The target is a C2 domain-containing protein from Hologalegina.

Target sequence: MEARDKPKTLELTVLSAQDIHVNGEPVTTNVFVVVRAESATSHTTPLSTAVNGVHSWNEKFRVELSTYARSVSFEVKYQTASGVRDIGVARIAVSDFLGGSVPETSLQVLSYGLRDWNGLRCGVVNFSVRVVLEEETESGEHVVADGVVTGIPCWWNRGSDGGSV

Starting minibinder sequence: GEPIRTAIETINEPVDEVEFRAADKDTKVKPIDDPNRFRAEIESKNAVVTVEADLFRNGKLVDTHIIVVELPQ

Structure prediction before any mutation:
């Protein structure tokens, strides 16, 4: 069912990847991620070098999610002297972070197995995502903390707990 | 901070238990009961938190996912 009446904007952060390998060999340098939400538009992280087996980007994107898009893909690749090589893909159903019991404006952190074209595990990719409210987008000002709602006292930020920086 | 829900999607990894733990003592991790995935809520005083998810199959640890995330301010 194509239930969305209008496009949504996702705040999507490509956090990190671990255990990235090709044919059993770790890929430790020049790794990057291309994010797509079933669109010609893509979002690409900088190159990374692994520290203790972990590639970190912490790269935040505003990703437009069309009314018909059903998935977000993370294509992990690396650059060599002879060009760009594919490592693997993780494809995340939009229903994994929209439409469940968690409010869509809450930050969700997801960790997915990365698969190569043979379907073999070649790593893990980690990202965070939330839907940006239309008011945040139109103002051009991100009003911090106004919409912070938590299920635990510290994240129901009314000024008294550890979430208040 | 806002609540963070960590989900591990096992589309390509058949595990039957995930144990979430925080790397530091200022971070609280509470499992969320979800029939389709392994999830936890995270609450911390720290702006940057590290959560470790231990994946088990048949009682045997098969992987650990390490997730470092900056909480919303």
């Amino acid at each position: 069912m194509e239930a969305r009446d209008k496009p949504k904007t996702l705040e999507l952060t490509v956090l990190s990847a671990q255990d990235i390998h090709v044919n059993g060999e770790p890929v430790t340098t020049n790794v990057f991620v291309v994010v797509r939400a079933e669109s010609a538009t893509s979002h690409t992280t900088p190159l990374s070098t692994a520290v203790n087996g972990v590639h970190s980007w912490n790269e935040k994107f505003r990703v437009e999610l069309s009314t018909y898009a059903r998935s977000v893909s993370f294509e992990v690749k690396y650059q060599t002297a002879s060009g760009v090589r594919d490592i693997g893909v993780a494809r995340i159903a939009v229903s994994d972070f929209l439409g469940g019991s968690v409010p869509e404006t809450s930050l969700q952190v997801l960790s997915y197995g990365l698969r190569d074209w043979n379907g073999l595990r070649c790593g893990v990719v980690n990202f965070s995502v939330r839907v940006v409210l239309e008011e945040e987008t139109e103002s051009g000002e991100h009003v911090v903390a106004d919409g912070v709602v938590t299920g635990i006292p510290c994240w129901w930020n009314r000024g008294s707990d550890g979430g208040s920086v | 901070g806002e609540p963070i829900r960590t989900a591990i999607e096992t589309i390509n990894e058949p595990v039957d238990e995930v144990e979430f733990r925080a790397a530091d003592k200022d971070t609280k991790v509470k499992p969320i009961d979800d029939p389709n995935r392994f999830r936890a809520e995270i609450e911390s005083k720290n702006a940057v938190v590290t959560v470790e998810a231990d994946l088990f199959r048949n009682g045997k640890l098969v992987d650990t996912h390490i997730i470092v995330v900056e909480l919303p301010q």

All structures and binding effects described here are computed predictions that experiments would have to confirm.

## Trial 1

Four binder mutations, glutamate 2 to valine, glutamate 41 to methionine, isoleucine 42 to leucine and isoleucine 66 to asparagine, together ranked far worse than the starting design. The variant could not be placed reliably on the target. Only Ile66 had made lasting contact, through backbone hydrogen bonds to target Gln18 and Asn126. Asparagine could still supply these, but its lower preference for strands may have unsettled this segment.

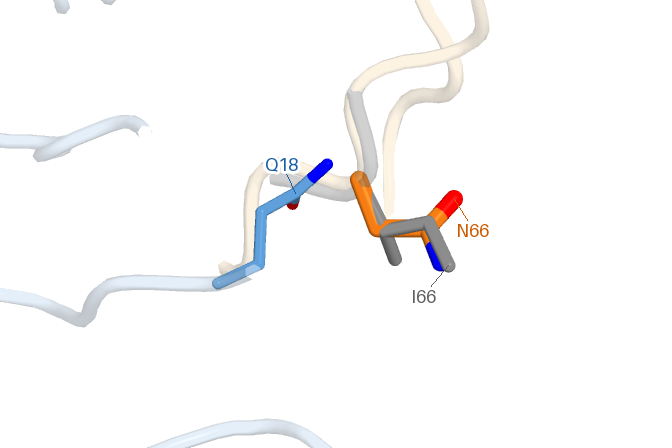
Binder isoleucine 66 to asparagine beside target Gln18, with the old side chain gray, the new one orange and target residues blue. In every panel, a dashed line is a polar contact in that particular model; some don't hold up in repeat predictions, and the text doesn't count them.

## Trial 2

Changing asparagine 12 to glutamine and lysine 30 to isoleucine weakened predicted binding. Asn12, in the binder's first strand, had rested against target Arg115, whereas the longer glutamine only grazed target Arg121 as the binder moved. Position 30 stayed outside the interface. Loss of the Arg115 contact may have contributed.

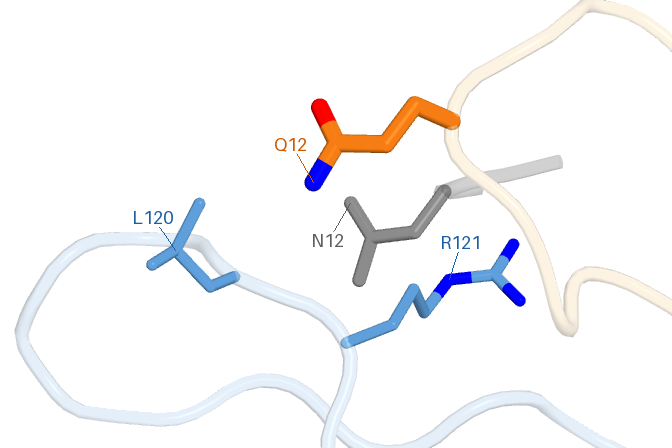
Asparagine 12 to glutamine near target Leu120 and Arg121, with the old binder superposed on the new pose.

## Trial 3

Arginine 5 to glutamate, combined with glutamate 43 to lysine, was disfavored by the calculation. Binder Arg5 had leaned on target Val102 and paired its backbone with target Val109, while Glu43 had no lasting contact. The variant's placement was uncertain, so the effect of either charge reversal could not be traced.

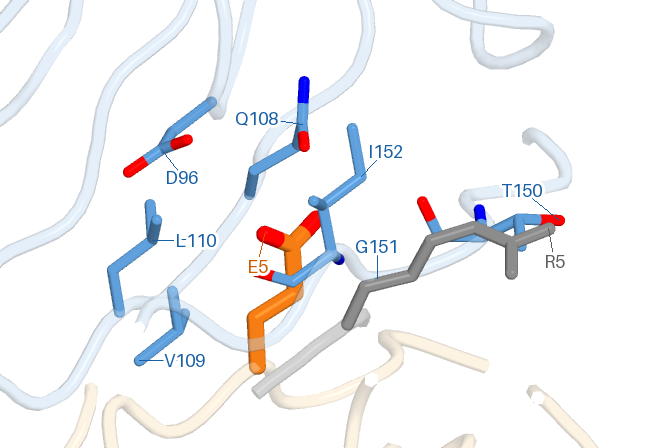
Arginine 5 to glutamate, with target residues including Asp96, Gln108, Val109 and Leu110.

## Trial 4

A variant carrying proline 14 to aspartate, glutamate 52 to tyrosine, histidine 65 to arginine and glutamate 70 to glutamine ranked better and became the parent sequence. In the binder's sixth strand, Arg65 preserved the histidine's hydrogen bond to target Ser111 and its contact with Val124, but exchanged a hydrogen bond to target Arg121 for a nearby like charge. Binder Ile67 lost contact with target Asn126. Positions 14 and 52 remained off the interface, and position 70 still only brushed target Leu107. These contacts did not explain the gain.

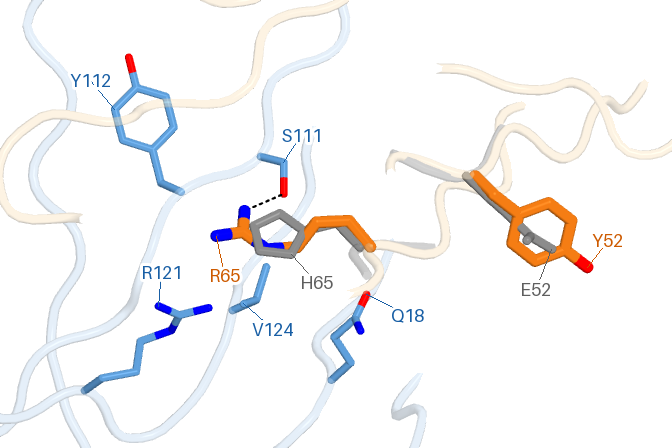
Histidine 65 to arginine and glutamate 52 to tyrosine, with target Gln18, Ser111, Tyr112, Arg121 and Val124.

## Trial 5

With glutamate 41 to arginine and aspartate 54 to glutamine, the design ranked far worse than the parent sequence. No dependable binding geometry emerged, although neither original residue had engaged the target. Glu41, in the fourth strand, had also been replaced in trial 1, hinting at a role in the binder's own structure, but neither trial isolated it.

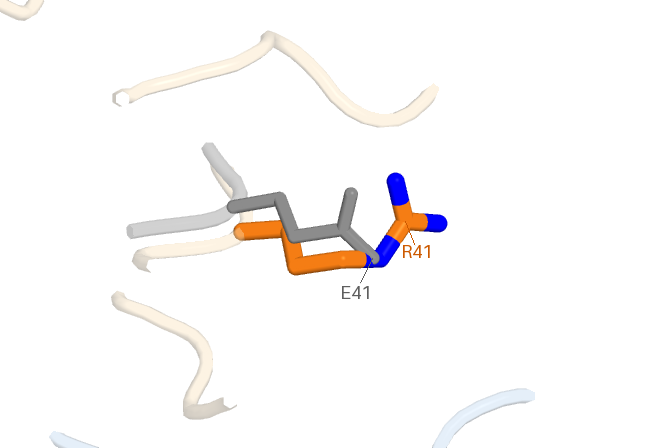
Glutamate 41 to arginine, with no target residue near enough to be drawn.

## Trial 6

Predicted binding was much weaker after isoleucine 4 to methionine and valine 69 to glycine. Binder Ile4 had lain against target Leu107, and Val69 against target Leu15 and Val109. Glycine offers no side chain to cover this nonpolar patch and makes strands more flexible. That may explain why the variant had no well-defined position, though the methionine could also have contributed.

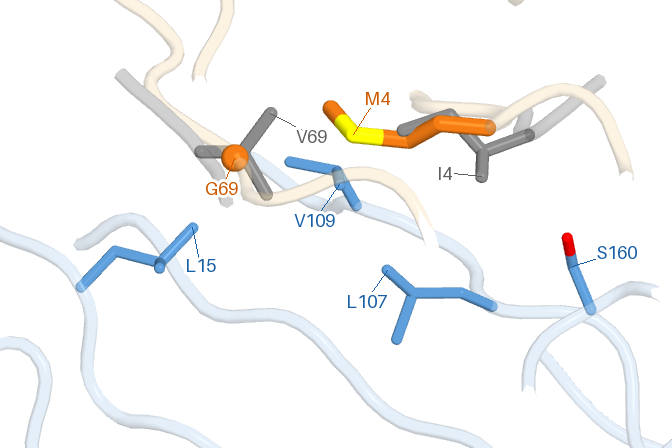
Valine 69 to glycine and isoleucine 4 to methionine, superposed on the earlier pose, near target Leu15, Leu107 and Val109.

## Trial 7

Glutamate 9 to leucine, together with aspartate 54 to glutamine, was strongly favored by the calculation, and both mutations entered the parent sequence. Binder Glu9 had paired its backbone with target Ser111 and contacted Tyr112. Leu9 instead sat against target Val109, because the first strand had slid three residues along its partner.

Binder Ala7 now met target Leu107, and Ile8 met Val102 while forming backbone hydrogen bonds with Leu107 and Val109. Binder Thr10 paired with target Val109 and Ser111, and Asn12 took over the former role of Glu9. The new register matched nonpolar side chains to a nonpolar surface, a plausible source of the gain. Gln54 stayed outside the interface, making leucine the likelier cause, although it was not tested alone.

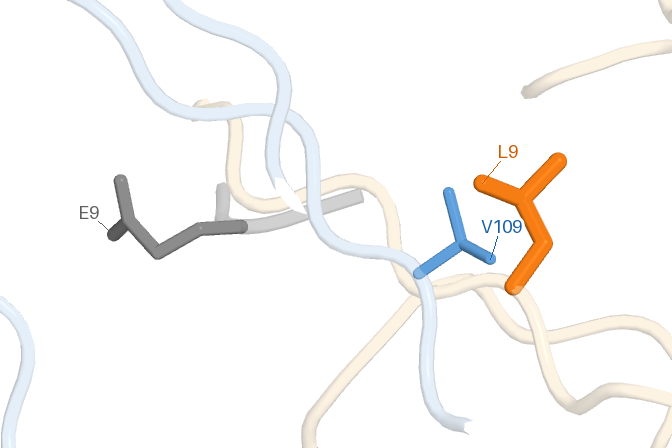
Glutamate 9 to leucine beside target Val109, with the old binder superposed on the new pose.

## Trial 8

The combination of glutamate 19 to threonine, arginine 37 to leucine, isoleucine 67 to methionine and valine 69 to alanine ranked worse. Binder Arg37, in a loop, had hydrogen-bonded to the backbone of target Asp96, which leucine could only rest against. Ile67 had contacted target Asn126 in the parent sequence, but Met67 merely skimmed the surface. Ala69 kept target Val109 and lost Leu15, while position 19 stayed clear. New hydrogen bonds from binder Asn12 to target Asp96, and from binder Arg39 to Asp96 and Gln108, apparently did not compensate.

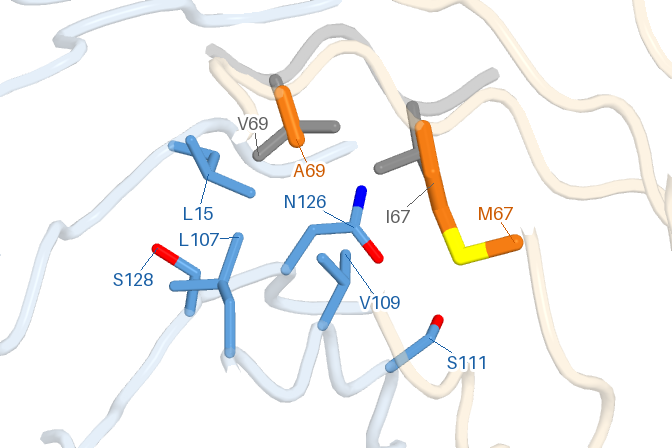
Valine 69 to alanine and isoleucine 67 to methionine, with target residues including Leu15, Val109, Ser111 and Asn126.

## Trial 9

The calculation disfavored isoleucine 8 to leucine, asparagine 12 to aspartate, arginine 37 to tyrosine and lysine 60 to glutamate as a set. Leu8 retained the isoleucine's contacts, Tyr37 touched and hydrogen-bonded to target Asp96, and position 60 remained uninvolved. As the binder repositioned, Asp12 stayed against target Tyr112 but lost the backbone pairing with Ser111. Fraying at this end of the paired strands could account for the decline.

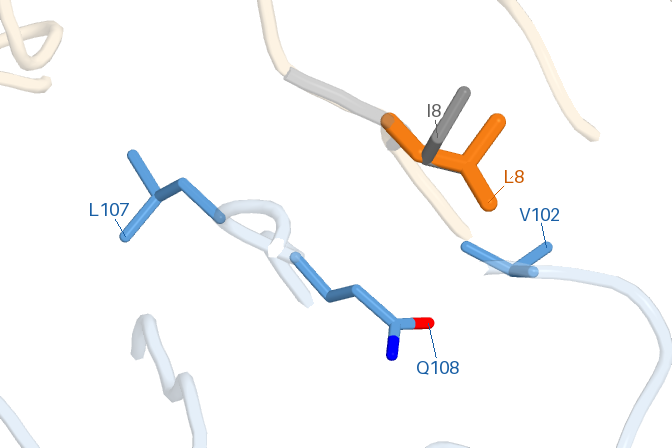
Isoleucine 8 to leucine beside target Val102, Leu107 and Gln108.

## Trial 10

Isoleucine 8 to phenylalanine, phenylalanine 56 to methionine, valine 68 to threonine and leucine 71 to asparagine gave much weaker predicted binding. Phe8 kept the earlier contacts and also reached target Ser106. Thr68, like valine, only brushed target Leu15 and Asn58, and Asn71 lost a faint contact with target Leu107. The binder settled differently: Gln70 met target Asn58, but Arg37 lost its hydrogen bond to target Asp96 and Pro72 left Leu107. Those losses may have mattered, as may replacing Phe56, which lay off the interface in the fifth strand.

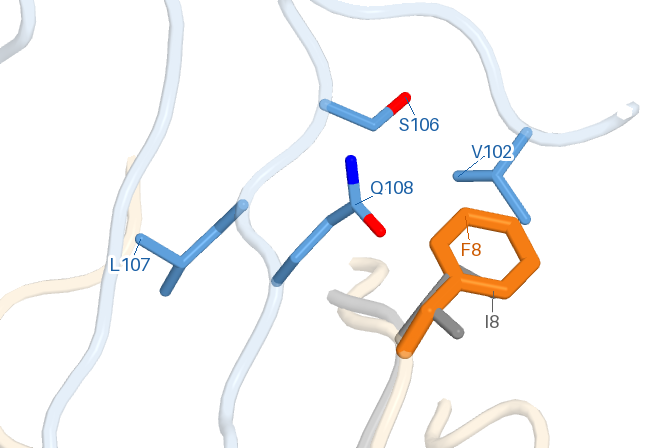
Isoleucine 8 to phenylalanine among target Val102, Ser106, Leu107 and Gln108.

## Trial 11

The ranking was essentially unchanged by threonine 10 to serine, arginine 21 to glutamate, tyrosine 52 to arginine and lysine 60 to arginine, and the parent sequence was retained. Despite some movement of the binder, Ser10 kept the backbone hydrogen bonds to target Val109 and Ser111. Lacking threonine's methyl group, it lost contact with target Leu110. The other positions lay outside the interface, suggesting that backbone pairing mattered more than the side chain at position 10.

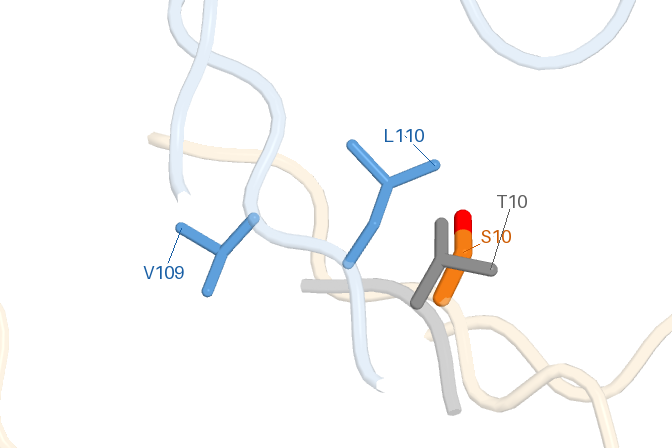
Threonine 10 to serine beside target Val109 and Leu110.

## Trial 12

Introducing alanine 22 to tyrosine, glutamine 54 to proline, phenylalanine 56 to valine and isoleucine 67 to lysine made the design rank far worse. Its location on the target became uncertain. Only Ile67 had been at the interface, against target Asn126, and lysine would bring a charge to this partly nonpolar surface. Proline, which cannot donate a backbone hydrogen bond, might also have disrupted the binder's fifth strand.

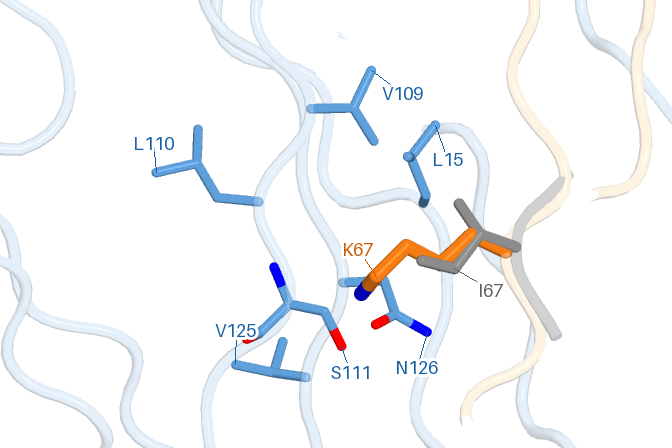
Isoleucine 67 to lysine, superposed on the earlier pose, with target residues including Leu15, Val109, Ser111 and Asn126.

## Trial 13

Phenylalanine 56 to tyrosine with valine 69 to tyrosine was heavily disfavored by the calculation. Tyr69 kept the valine's contacts with target Leu15 and Val109 and added Leu107. Binder Arg65 also gained contact with target Gln18 and a hydrogen bond to the Ser111 backbone, while position 56 remained apart from the target. The contacts therefore offered no explanation, although the larger ring at 69 or the added hydroxyl at 56 may have fitted poorly.

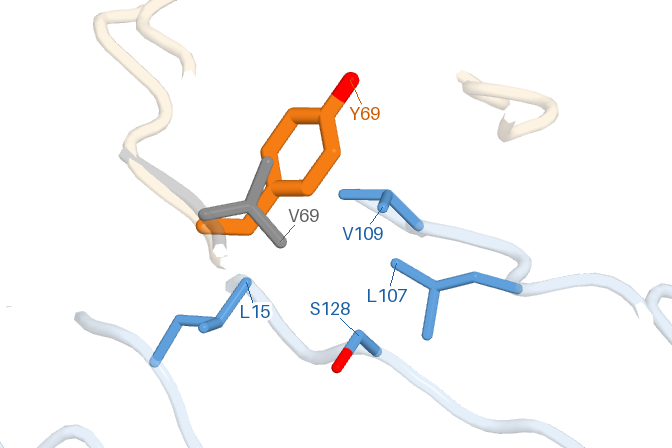
Valine 69 to tyrosine among target Leu15, Leu107, Val109 and Ser128.

## Trial 14

Predicted binding fell with arginine 65 to valine and isoleucine 66 to threonine. Val65 contacted target Gln18 and Val124 and removed the like charge near target Arg121, but could not form the arginine's hydrogen bond to Ser111. Thr66 preserved the backbone hydrogen bond to Gln18. In the altered arrangement, binder Ile67 left target Asn126 and binder Asp63 approached the similarly charged target Asp19. Together these changes may have outweighed the relief of repulsion.

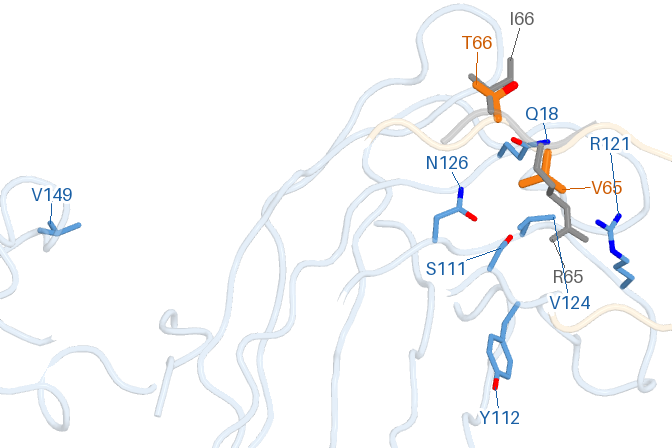
Arginine 65 to valine and isoleucine 66 to threonine, with target residues including Gln18, Ser111, Arg121, Val124 and Asn126.

## Trial 15

A design with glutamine 54 to tyrosine, phenylalanine 56 to isoleucine, lysine 60 to arginine and aspartate 63 to leucine ranked far worse. Binder Asp63 had lightly touched target Arg121 and Val124, whereas Leu63 grazed only Arg121. The other mutated positions made no lasting contact, but the binder moved and Ile67 lost target Asn126. Every variant replacing Phe56 had fared much worse, suggesting a structural role, although it never changed alone.

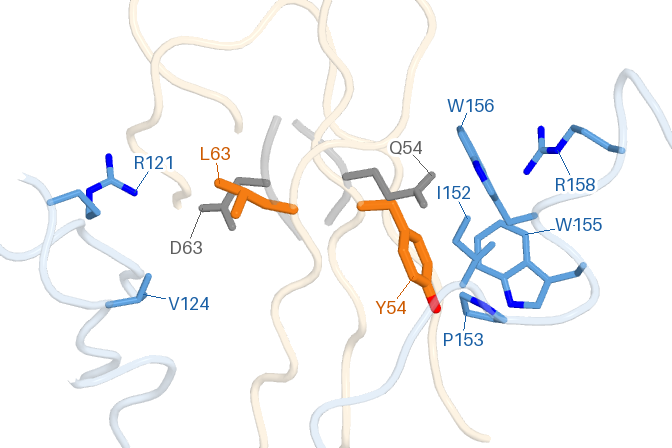
Aspartate 63 to leucine and glutamine 54 to tyrosine, with target residues including Arg121, Val124, Trp156 and Arg158.

## Trial 16

Glutamate 17 to glutamine and glutamine 54 to arginine left predicted binding about the same, and neither was kept. Both positions lacked lasting target contacts before and after mutation, consistent with their tolerating these polar replacements.

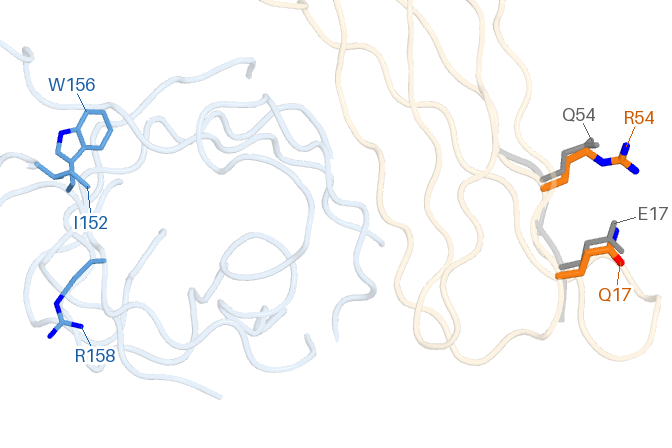
Glutamine 54 to arginine and glutamate 17 to glutamine, with target Ile152, Trp156 and Arg158.

## Final design and target preferences

The best design came from trial 7 and ranked far better than the start, with a confidently predicted interface. It carried Leu9, Asp14, Tyr52, Gln54, Arg65 and Gln70.

Final sequence: GEPIRTAILTINEDVDEVEFRAADKDTKVKPIDDPNRFRAEIESKNAVVTVYAQLFRNGKLVDTRIIVVQLPQ

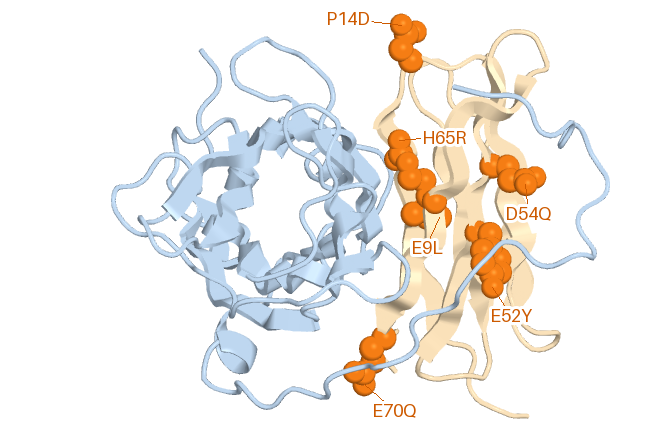
The final complex, with the target pale blue, the binder pale orange and side chains differing from the start as orange spheres.

The predictions favored a binder strand pairing with target Leu107, Val109 and Ser111 through the backbones of positions 8, 10 and 12. Nonpolar Ala7, Ile8 and Leu9 suited target Leu107, Val102 and Val109, respectively. Position 10 accepted threonine or serine, while Asn12 lay against target Tyr112 and Glu13 formed a salt bridge with target Arg121.

Along the sixth strand, the favored design had backbone hydrogen bonds from positions 64 and 66 to target Gln18, a side chain at 65 able to hydrogen-bond to Ser111, and isoleucine at 67 against Asn126. A medium-sized nonpolar valine at 69 covered target Leu15 and Val109. In the loops, Pro72 met target Leu107 and Arg37 donated a hydrogen bond to the Asp96 backbone.

The calculations argued against much smaller or larger residues at 69, strand-disrupting substitutions, and replacement of binder Phe56 or Glu41. Because all mutations were tested in groups, these position-specific preferences remain inferences.